The starting design was a 124-residue nanobody modelled against the ribonuclease P protein component of Francisella tularensis, or possibly one domain of it.

Target sequence: NILDKSEIQQAFDSVENKLRTLHFTFLLAKRNIKDPGLCVILTKKYIKKATKRNLCRRIIKESFLLHKDLLDHKSLIVLSKKT

Starting nanobody: QVQLQESGGGLVQAGGSLRLSCAASGRPISDYTVGWFRQAPGKEREFVAAVGWSIGTTYYADSVKGRFTISRDNAKNTVFLQMNSLKPEDTAVYYCAGDEHDIPSPSRAFYDYWGKGTQVTVSS

Computed backbone of the complex, before any changes:
Amino acid sequence: NILDKSEIQQAFDSVENKLRTLHFTFLLAKRNIKDPGLCVILTKKYIKKATKRNLCRRIIKESFLLHKDLLDHKSLIVLSKKT
Amino acid sequence: QVQLQESGGGLVQAGGSLRLSCAASGRPISDYTVGWFRQAPGKEREFVAAVGWSIGTTYYADSVKGRFTISRDNAKNTVFLQMNSLKPEDTAVYYCAGDEHDIPSPSRAFYDYWGKGTQVTVSS
């Protein structure tokens, strides 16, 4: 369910919804297969500590897996952002 | 928050050229990916071109490749769309759009900030 490079590009090309929060931007993109995809891009520019980035990745992945049934035919992209 | 304003639209003969400007205020354009979209009457807003902010990666719709060039001038706080070899089907309201992420996406849902548009009319 982790997107490969070509799937990431396709997802950025087909964004249908966007949600901004204080620390993250969530993009929801169309996916041609039922099994949902996940891409998490957290940069040192916005989240300095590697341990914090790894914690965020883990929490995001766990939440994604818990709620996969809500994401049929979707790719979820999570980006760090300037606060 | 950034505010975007388009200018440079007008009436032009087929085969002619126009240069559109997208000027930013409130925040520097250098912080934003900028896209151009267009909307003809009765049609959905469609992607034209986009440019990222970091290394300036560009992305063009197939219908405009080779004819349109998007460029960035951070000193003027402006992004330009040079439109050459214009055709009647290029007639539309052109909108610039911006987003803080360095991703030149063709999807309108990606962009948070939008100008009010400028009319381009290409006569035969």
């Amino acid at each position: 369910n982790i997107l490969d490079k070509s799937e990431i590009q396709q997802a950025f090309d087909s964004v249908e919804n966007k949600l901004r929060t204080l620390h993250f931007t969530f993009l929801l993109a169309k996916r041609n297969i039922k099994d949902p995809g996940l891409c998490v891009i957290l940069t040192k520019k916005y989240i300095k500590k590697a341990t914090k980035r790894n914690l965020c990745r883990r929490i995001i992945k766990e939440s994604f897996l818990l709620h996969k049934d809500l994401l049929d035919h979707k790719s979820l992209i999570v980006l760090s952002k300037k606060t | 928050q950034v505010q975007l304003q388009e200018s440079g639209g007008g009436l032009v003969q087929a085969g002619g050229s126009l240069r559109l400007s997208c000027a930013a205020s409130g925040r520097p354009i250098s912080d934003y990916t900028v896209g151009w979209f267009r909307q003809a009457p009765g049609k959905e807003r469609e992607f034209v071109a986009a440019v990222g902010w970091s290394i300036g990666t560009t992305y063009y719709a197939d219908s405009v490749k080779g004819r349109f060039t998007i460029s960035r001038d951070n000193a003027k706080n402006t992004v330009f769309l040079q439109m050459n070899s214009l055709k009647p089907e290029d007639t539309a309201v052109y909108y610039c759009a911006g987003d803080e992420h360095d991703i030149p996406s063709p999807s309108r849902a990606f962009y948070d900030y939008w100008g009010k548009g400028t009319q381009v009319t290409v006569s035969s």

Residues are numbered sequentially along each chain, not by an antibody scheme. All structures and outcomes here come from prediction rather than measurement.

The nanobody sat on the target mainly through CDR3. Its D99, E100 and D112 formed salt bridges with K18 and R20 on a target strand, while H101 lay against target T25, L79 and K81. Binder I103, S105, P106, S107 and A109 followed the target from helical F12 and D13 through V15 to E16, and F110 rested on target L27. In CDR1, R27 lay near the similarly charged target K82. This nanobody was the first working design, the best so far against which new edits were compared.

## Design 1: P106->E and S107->D

Together, P106->E and S107->D in CDR3 were expected to reduce affinity sharply. P106 had rested against target D13, and S107 had hydrogen-bonded to the backbone of target D13 and V15. The nanobody now adopted another pose, with E106 paired with target R20 and D107 only grazing target Y46, K81 and K82. Two new acids may have been unwelcome beside the acidic D13. Neither was kept.

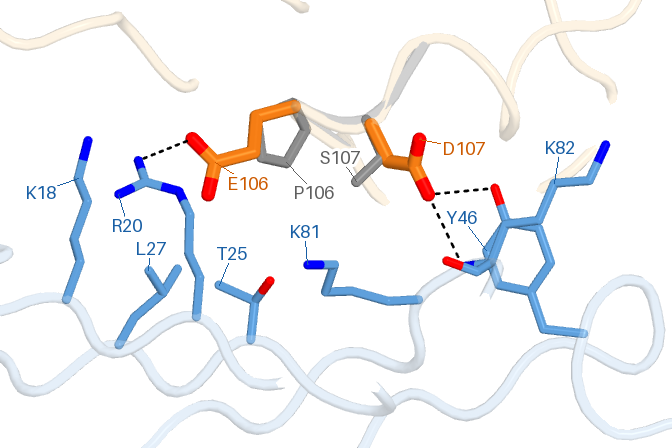
P106->E and S107->D near target R20, Y46, K81 and K82, with the old binder laid onto the new pose, old side chains in gray, new ones in orange and target residues in blue. Throughout, dashed lines are the polar contacts of just the one model drawn; a bond that most other predictions lack is treated as absent in the text.

## Design 2: I103->L and F110->G

A large drop in affinity was predicted for I103->L with F110->G, and both were discarded. I103 had contacted target F12, while F110 had covered target L27 and hydrogen-bonded through its backbone to target K18. The edited nanobody could not be placed reliably. Glycine removes the ring and loosens the backbone, a plausible cause, although the leucine may also have contributed.

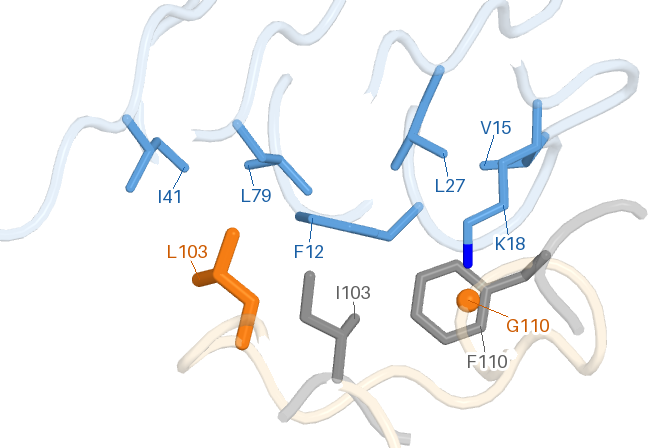
I103->L and F110->G, shown with target F12, K18 and L27.

## Design 3: Y59->W and P106->F

Combining Y59->W in CDR2 with P106->F was expected to reduce affinity. Y59 had brushed target D13, whereas W59 made no lasting contact, and F106 leaned on D13 as proline had. Elsewhere, binder W53 reached target K45, and H101 traded its contact with target K81 for a hydrogen bond to the target S80 backbone. A phenyl ring offers little to a carboxylate, but the contacts did not clearly explain the loss. The working design stayed unchanged.

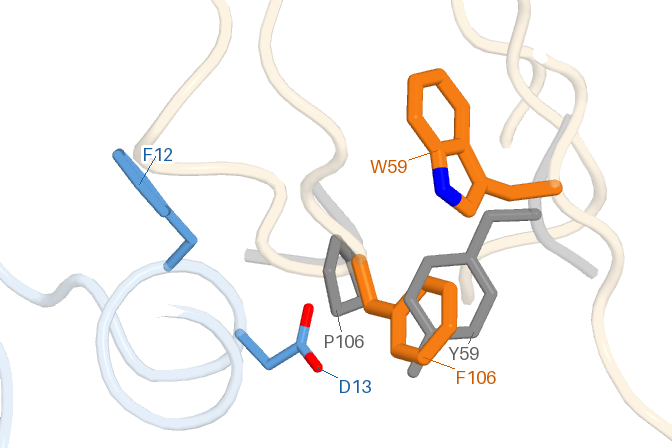
Y59->W and P106->F with target F12 and D13.

## Design 4: D99->N and E100->D

The CDR3 pair D99->N and E100->D was expected to reduce affinity greatly and was dropped. D99 had formed a salt bridge with target K18, and E100 with target R20, but no dependable pose emerged after the edits. Asparagine removes the charge at 99, and aspartate shortens the reach at 100. This design alone could not tell those effects apart.

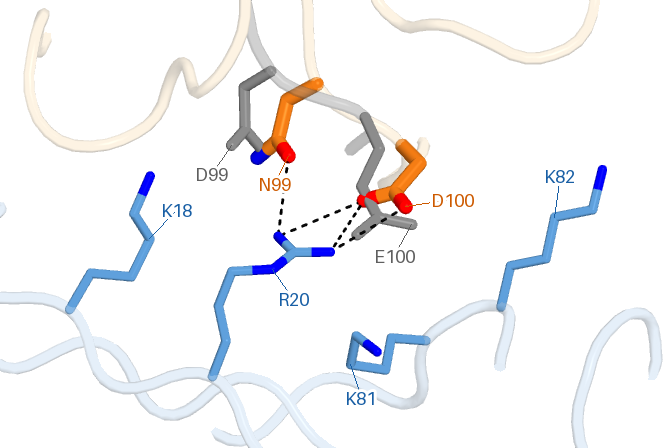
D99->N and E100->D beside target K18 and R20.

## Design 5: H101->T and F110->D

With H101->T and F110->D, predicted affinity fell steeply. H101 had hydrogen-bonded to target T25, and F110 had covered target L27. In a changed pose, T101 met target T43, K45 and Y46, while D110 formed a salt bridge with target R20 and hydrogen bonds to target Y46 and K82. These new contacts apparently did not make up for two lost rings, and the edits were set aside.

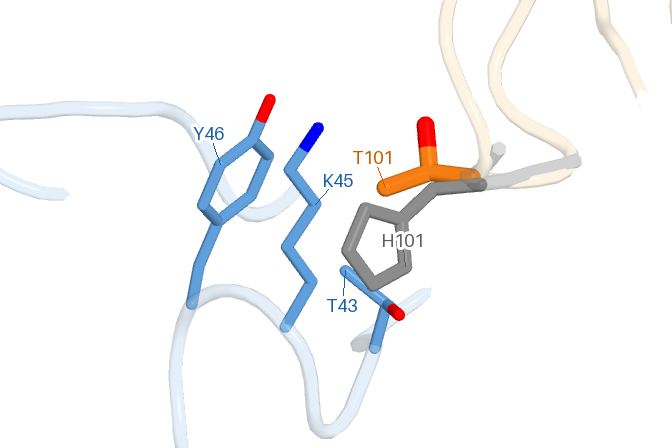
H101->T with target T43, K45 and Y46, the old binder laid onto the new pose.

## Design 6: S107->N

On its own, S107->N was expected to reduce affinity substantially, so serine stayed. S107 had fitted against target V15 and hydrogen-bonded to the backbone there and at target D13. With asparagine, the model found no convincing placement. A small hydroxyl can approach a backbone closely, and the larger amide probably could not, despite also being polar.

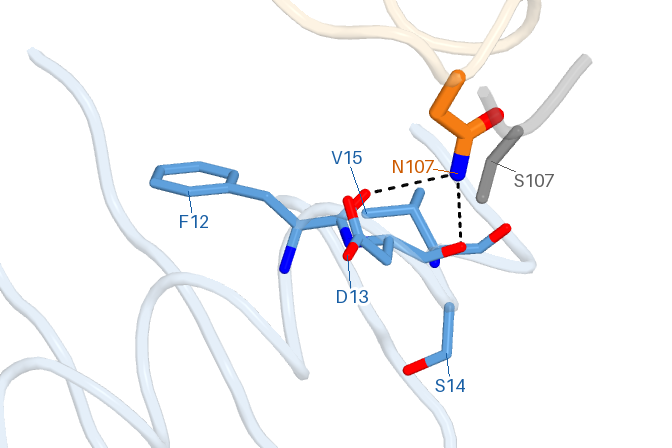
S107->N next to target F12, D13, S14 and V15.

## Design 7: H101->D

The single edit H101->D brought a large predicted loss of affinity and was not retained. Histidine had combined a hydrogen bond to target T25 with close contact against T25, L79 and K81, and with aspartate the pose became uncertain. An acid might seem suited to the nearby lysine, but the site probably needed a ring able to cover nonpolar surface as well.

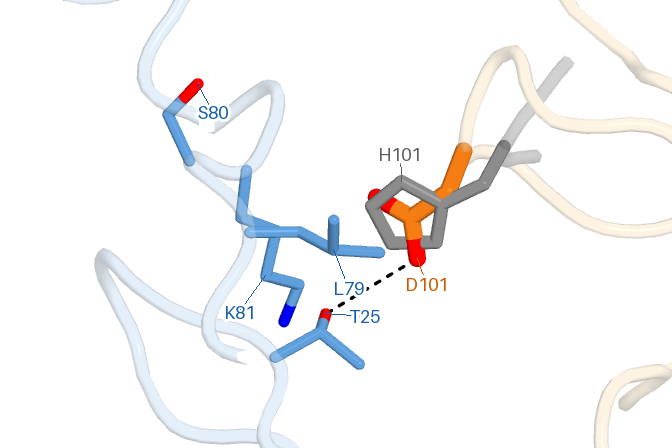
H101->D among target T25, L79, S80 and K81.

## Design 8: P106->N and S107->G

P106->N together with S107->G was expected to reduce affinity. N106 added hydrogen bonds to target D13, which proline had only rested against, and binder Y59 also bonded to D13. G107, however, lost serine's hydrogen bonds and its contact with target V15, merely skimming target F12 and D13. The loss at 107 may have outweighed the gains, and neither edit went forward.

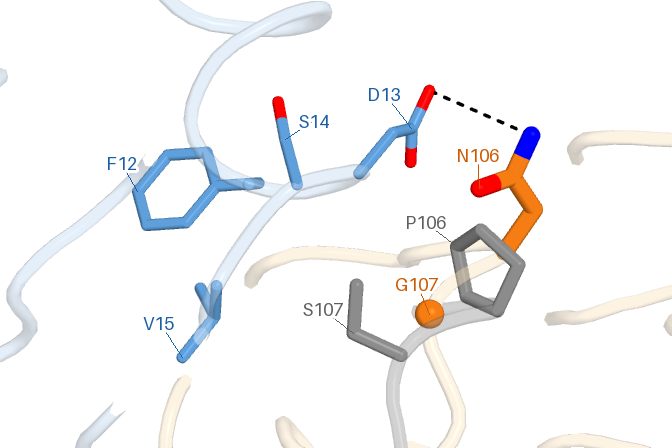
P106->N and S107->G along target F12, D13, S14 and V15.

## Design 9: D99->E

Affinity was expected to fall markedly with D99->E, and aspartate was retained. D99 had paired with target K18, whereas E99 reached both K18 and R20. Binder Y59 also gained contact with target D13, and F110 with target F12. These contacts did not explain the result, a reminder that an extra salt bridge need not improve a design.

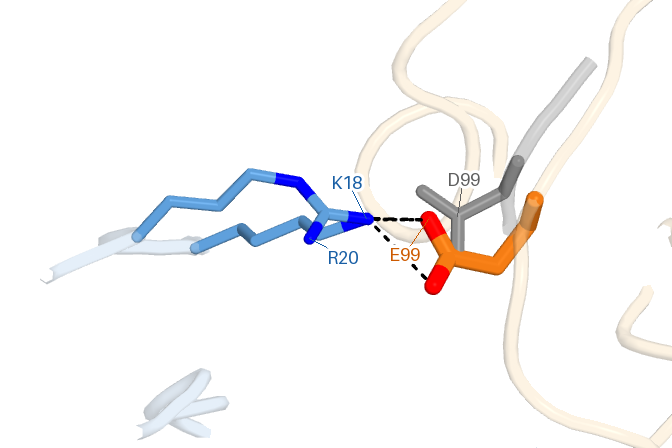
D99->E with target K18 and R20.

## Design 10: P106->K and S107->V

P106->K and S107->V were jointly expected to reduce affinity severely, and both were abandoned. The original contacts with target D13 and V15 gave way to an unreliable pose. Lysine could in principle complement D13, but valine has no hydroxyl to bond with the target backbone. The result fitted the earlier replacements of S107, though the lysine was not tested separately.

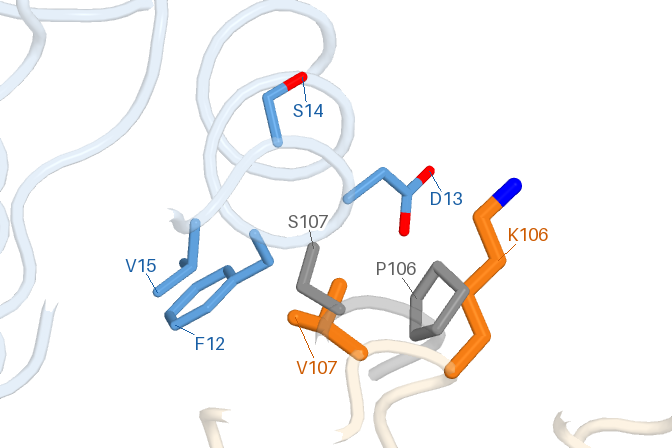
P106->K and S107->V near target D13 and V15.

## Design 11: F110->Y

F110->Y was expected to enhance affinity, and this became the working design. Like phenylalanine, Y110 lay on target L27 and made a backbone hydrogen bond to target K18. Tyrosine preserves the ring while adding a polar tip, which may suit the edge of a nonpolar patch. No new contact appeared, so the source of the gain remained unclear.

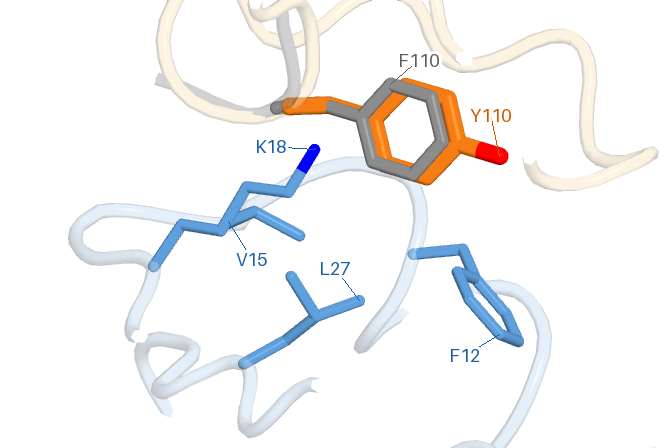
F110->Y with target F12, V15, K18 and L27.

## Design 12: I103->V and S105->I

Pairing I103->V with S105->I left predicted affinity essentially unchanged. V103 kept the contact with target F12, and I105 lay against that residue instead of hydrogen-bonding to its backbone, a bond that binder S107 took up. Y59 gained target Q9 and P106 gained target F12, while H101 lost target K81 and D112 lost its close fit against target K18. The changes seemed to balance, and the working design was kept.

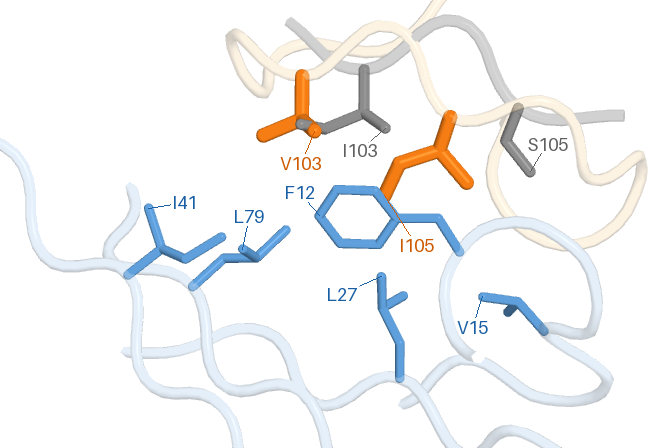
I103->V and S105->I near target F12, V15 and L27.

## Design 13: Y110->P

Y110->P was expected to reduce affinity drastically, so tyrosine remained. The contacts with target L27 and K18 were replaced by a complex that could not be modelled with confidence. Proline lacks both an aromatic ring and a backbone NH, and it restricts loop shape, so it could have disturbed both interactions at once.

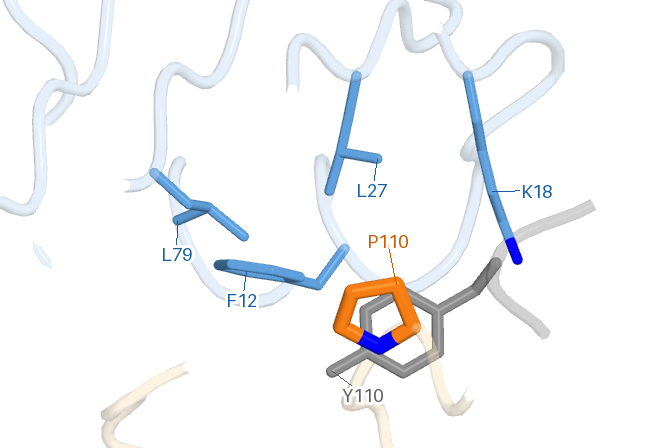
Y110->P with target F12, K18, L27 and L79.

## Design 14: E100->D and P106->R

E100->D combined with P106->R was expected to enhance affinity, and both entered the working design. D100 preserved the salt bridge with target R20. R106 kept proline's contact with target D13 and added a salt bridge and a backbone hydrogen bond to it. Binder Y59 and P104 reached target Q9, and H101 exchanged target K81 for the S80 backbone.

The closer engagement of D13 may have helped, although neither edit was isolated. That D100 was tolerated here pointed to D99->N as the likelier problem in design 4.

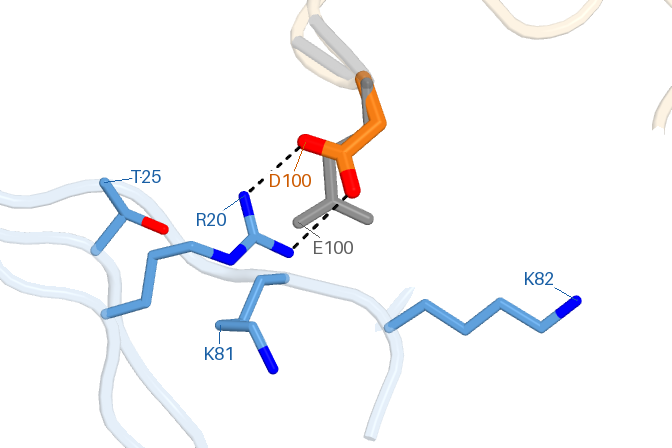
E100->D with target R20, T25, K81 and K82.

## Design 15: I55->R and R106->S

Predicted affinity rose with I55->R in CDR2 and R106->S, and both were carried forward. Neither residue at 55 held a consistent target contact. S106 gave up the salt bridge with target D13 but hydrogen-bonded to it through both side chain and backbone. Binder W53 gained target K45, D99 added a salt bridge with target R20, and H101 returned from target S80 to K81. A positive charge at 106 thus seemed dispensable, though the gain could not be assigned to either edit.

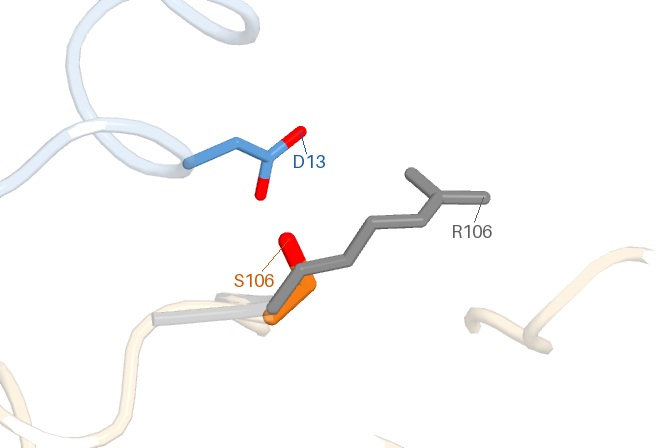
R106->S beside target D13.

## Design 16: S105->G and Y110->R

S105->G with Y110->R was expected to reduce affinity heavily, and neither was adopted. S105 had hydrogen-bonded to the target F12 backbone, while Y110 by then covered both F12 and L27. No trustworthy pose remained. Since isoleucine had been tolerated at 105, suspicion fell more on replacing the ring with a positive charge near target K18, though glycine's flexibility may also have mattered.

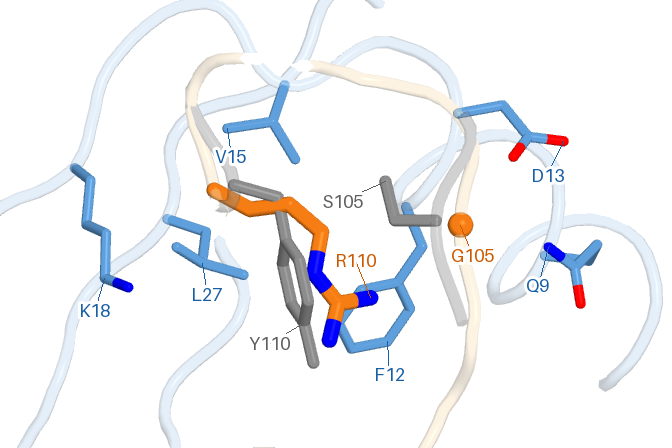
S105->G and Y110->R with target F12, K18 and L27.

## The final design

Design 15 was the best overall, with a confidently modelled interface and much higher predicted affinity than the start. Its net edits were I55->R, E100->D, P106->S and F110->Y.

Final nanobody: QVQLQESGGGLVQAGGSLRLSCAASGRPISDYTVGWFRQAPGKEREFVAAVGWSRGTTYYADSVKGRFTISRDNAKNTVFLQMNSLKPEDTAVYYCAGDDHDIPSSSRAYYDYWGKGTQVTVSS

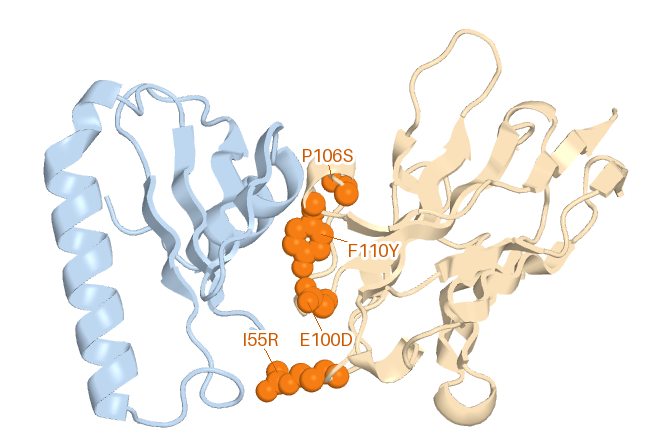
The whole final complex, with the target in pale blue, the binder in pale orange and side chains that differ from the start as orange spheres.

## What the predictions favored

The predictions favored an interface carried by CDR3, with acids at binder positions 99, 100 and 112 facing target K18 and R20. Aspartate was preferred at 99, either acid served at 100, and D112 was never varied. They also favored histidine at 101 against target T25 and L79, serine at 107 against the target backbone near V15, and an aromatic ring at 110 over target L27, with tyrosine ahead of phenylalanine.

There was more latitude around target F12, where valine at 103 and isoleucine at 105 were tolerated together. At 106, serine or arginine hydrogen-bonding to target D13 appeared in improved designs, always alongside another edit. The changes to avoid, by these predictions, were replacing S107, removing the ring at 101 or 110, lengthening or probably neutralizing D99, and placing a pair of acids beside target D13.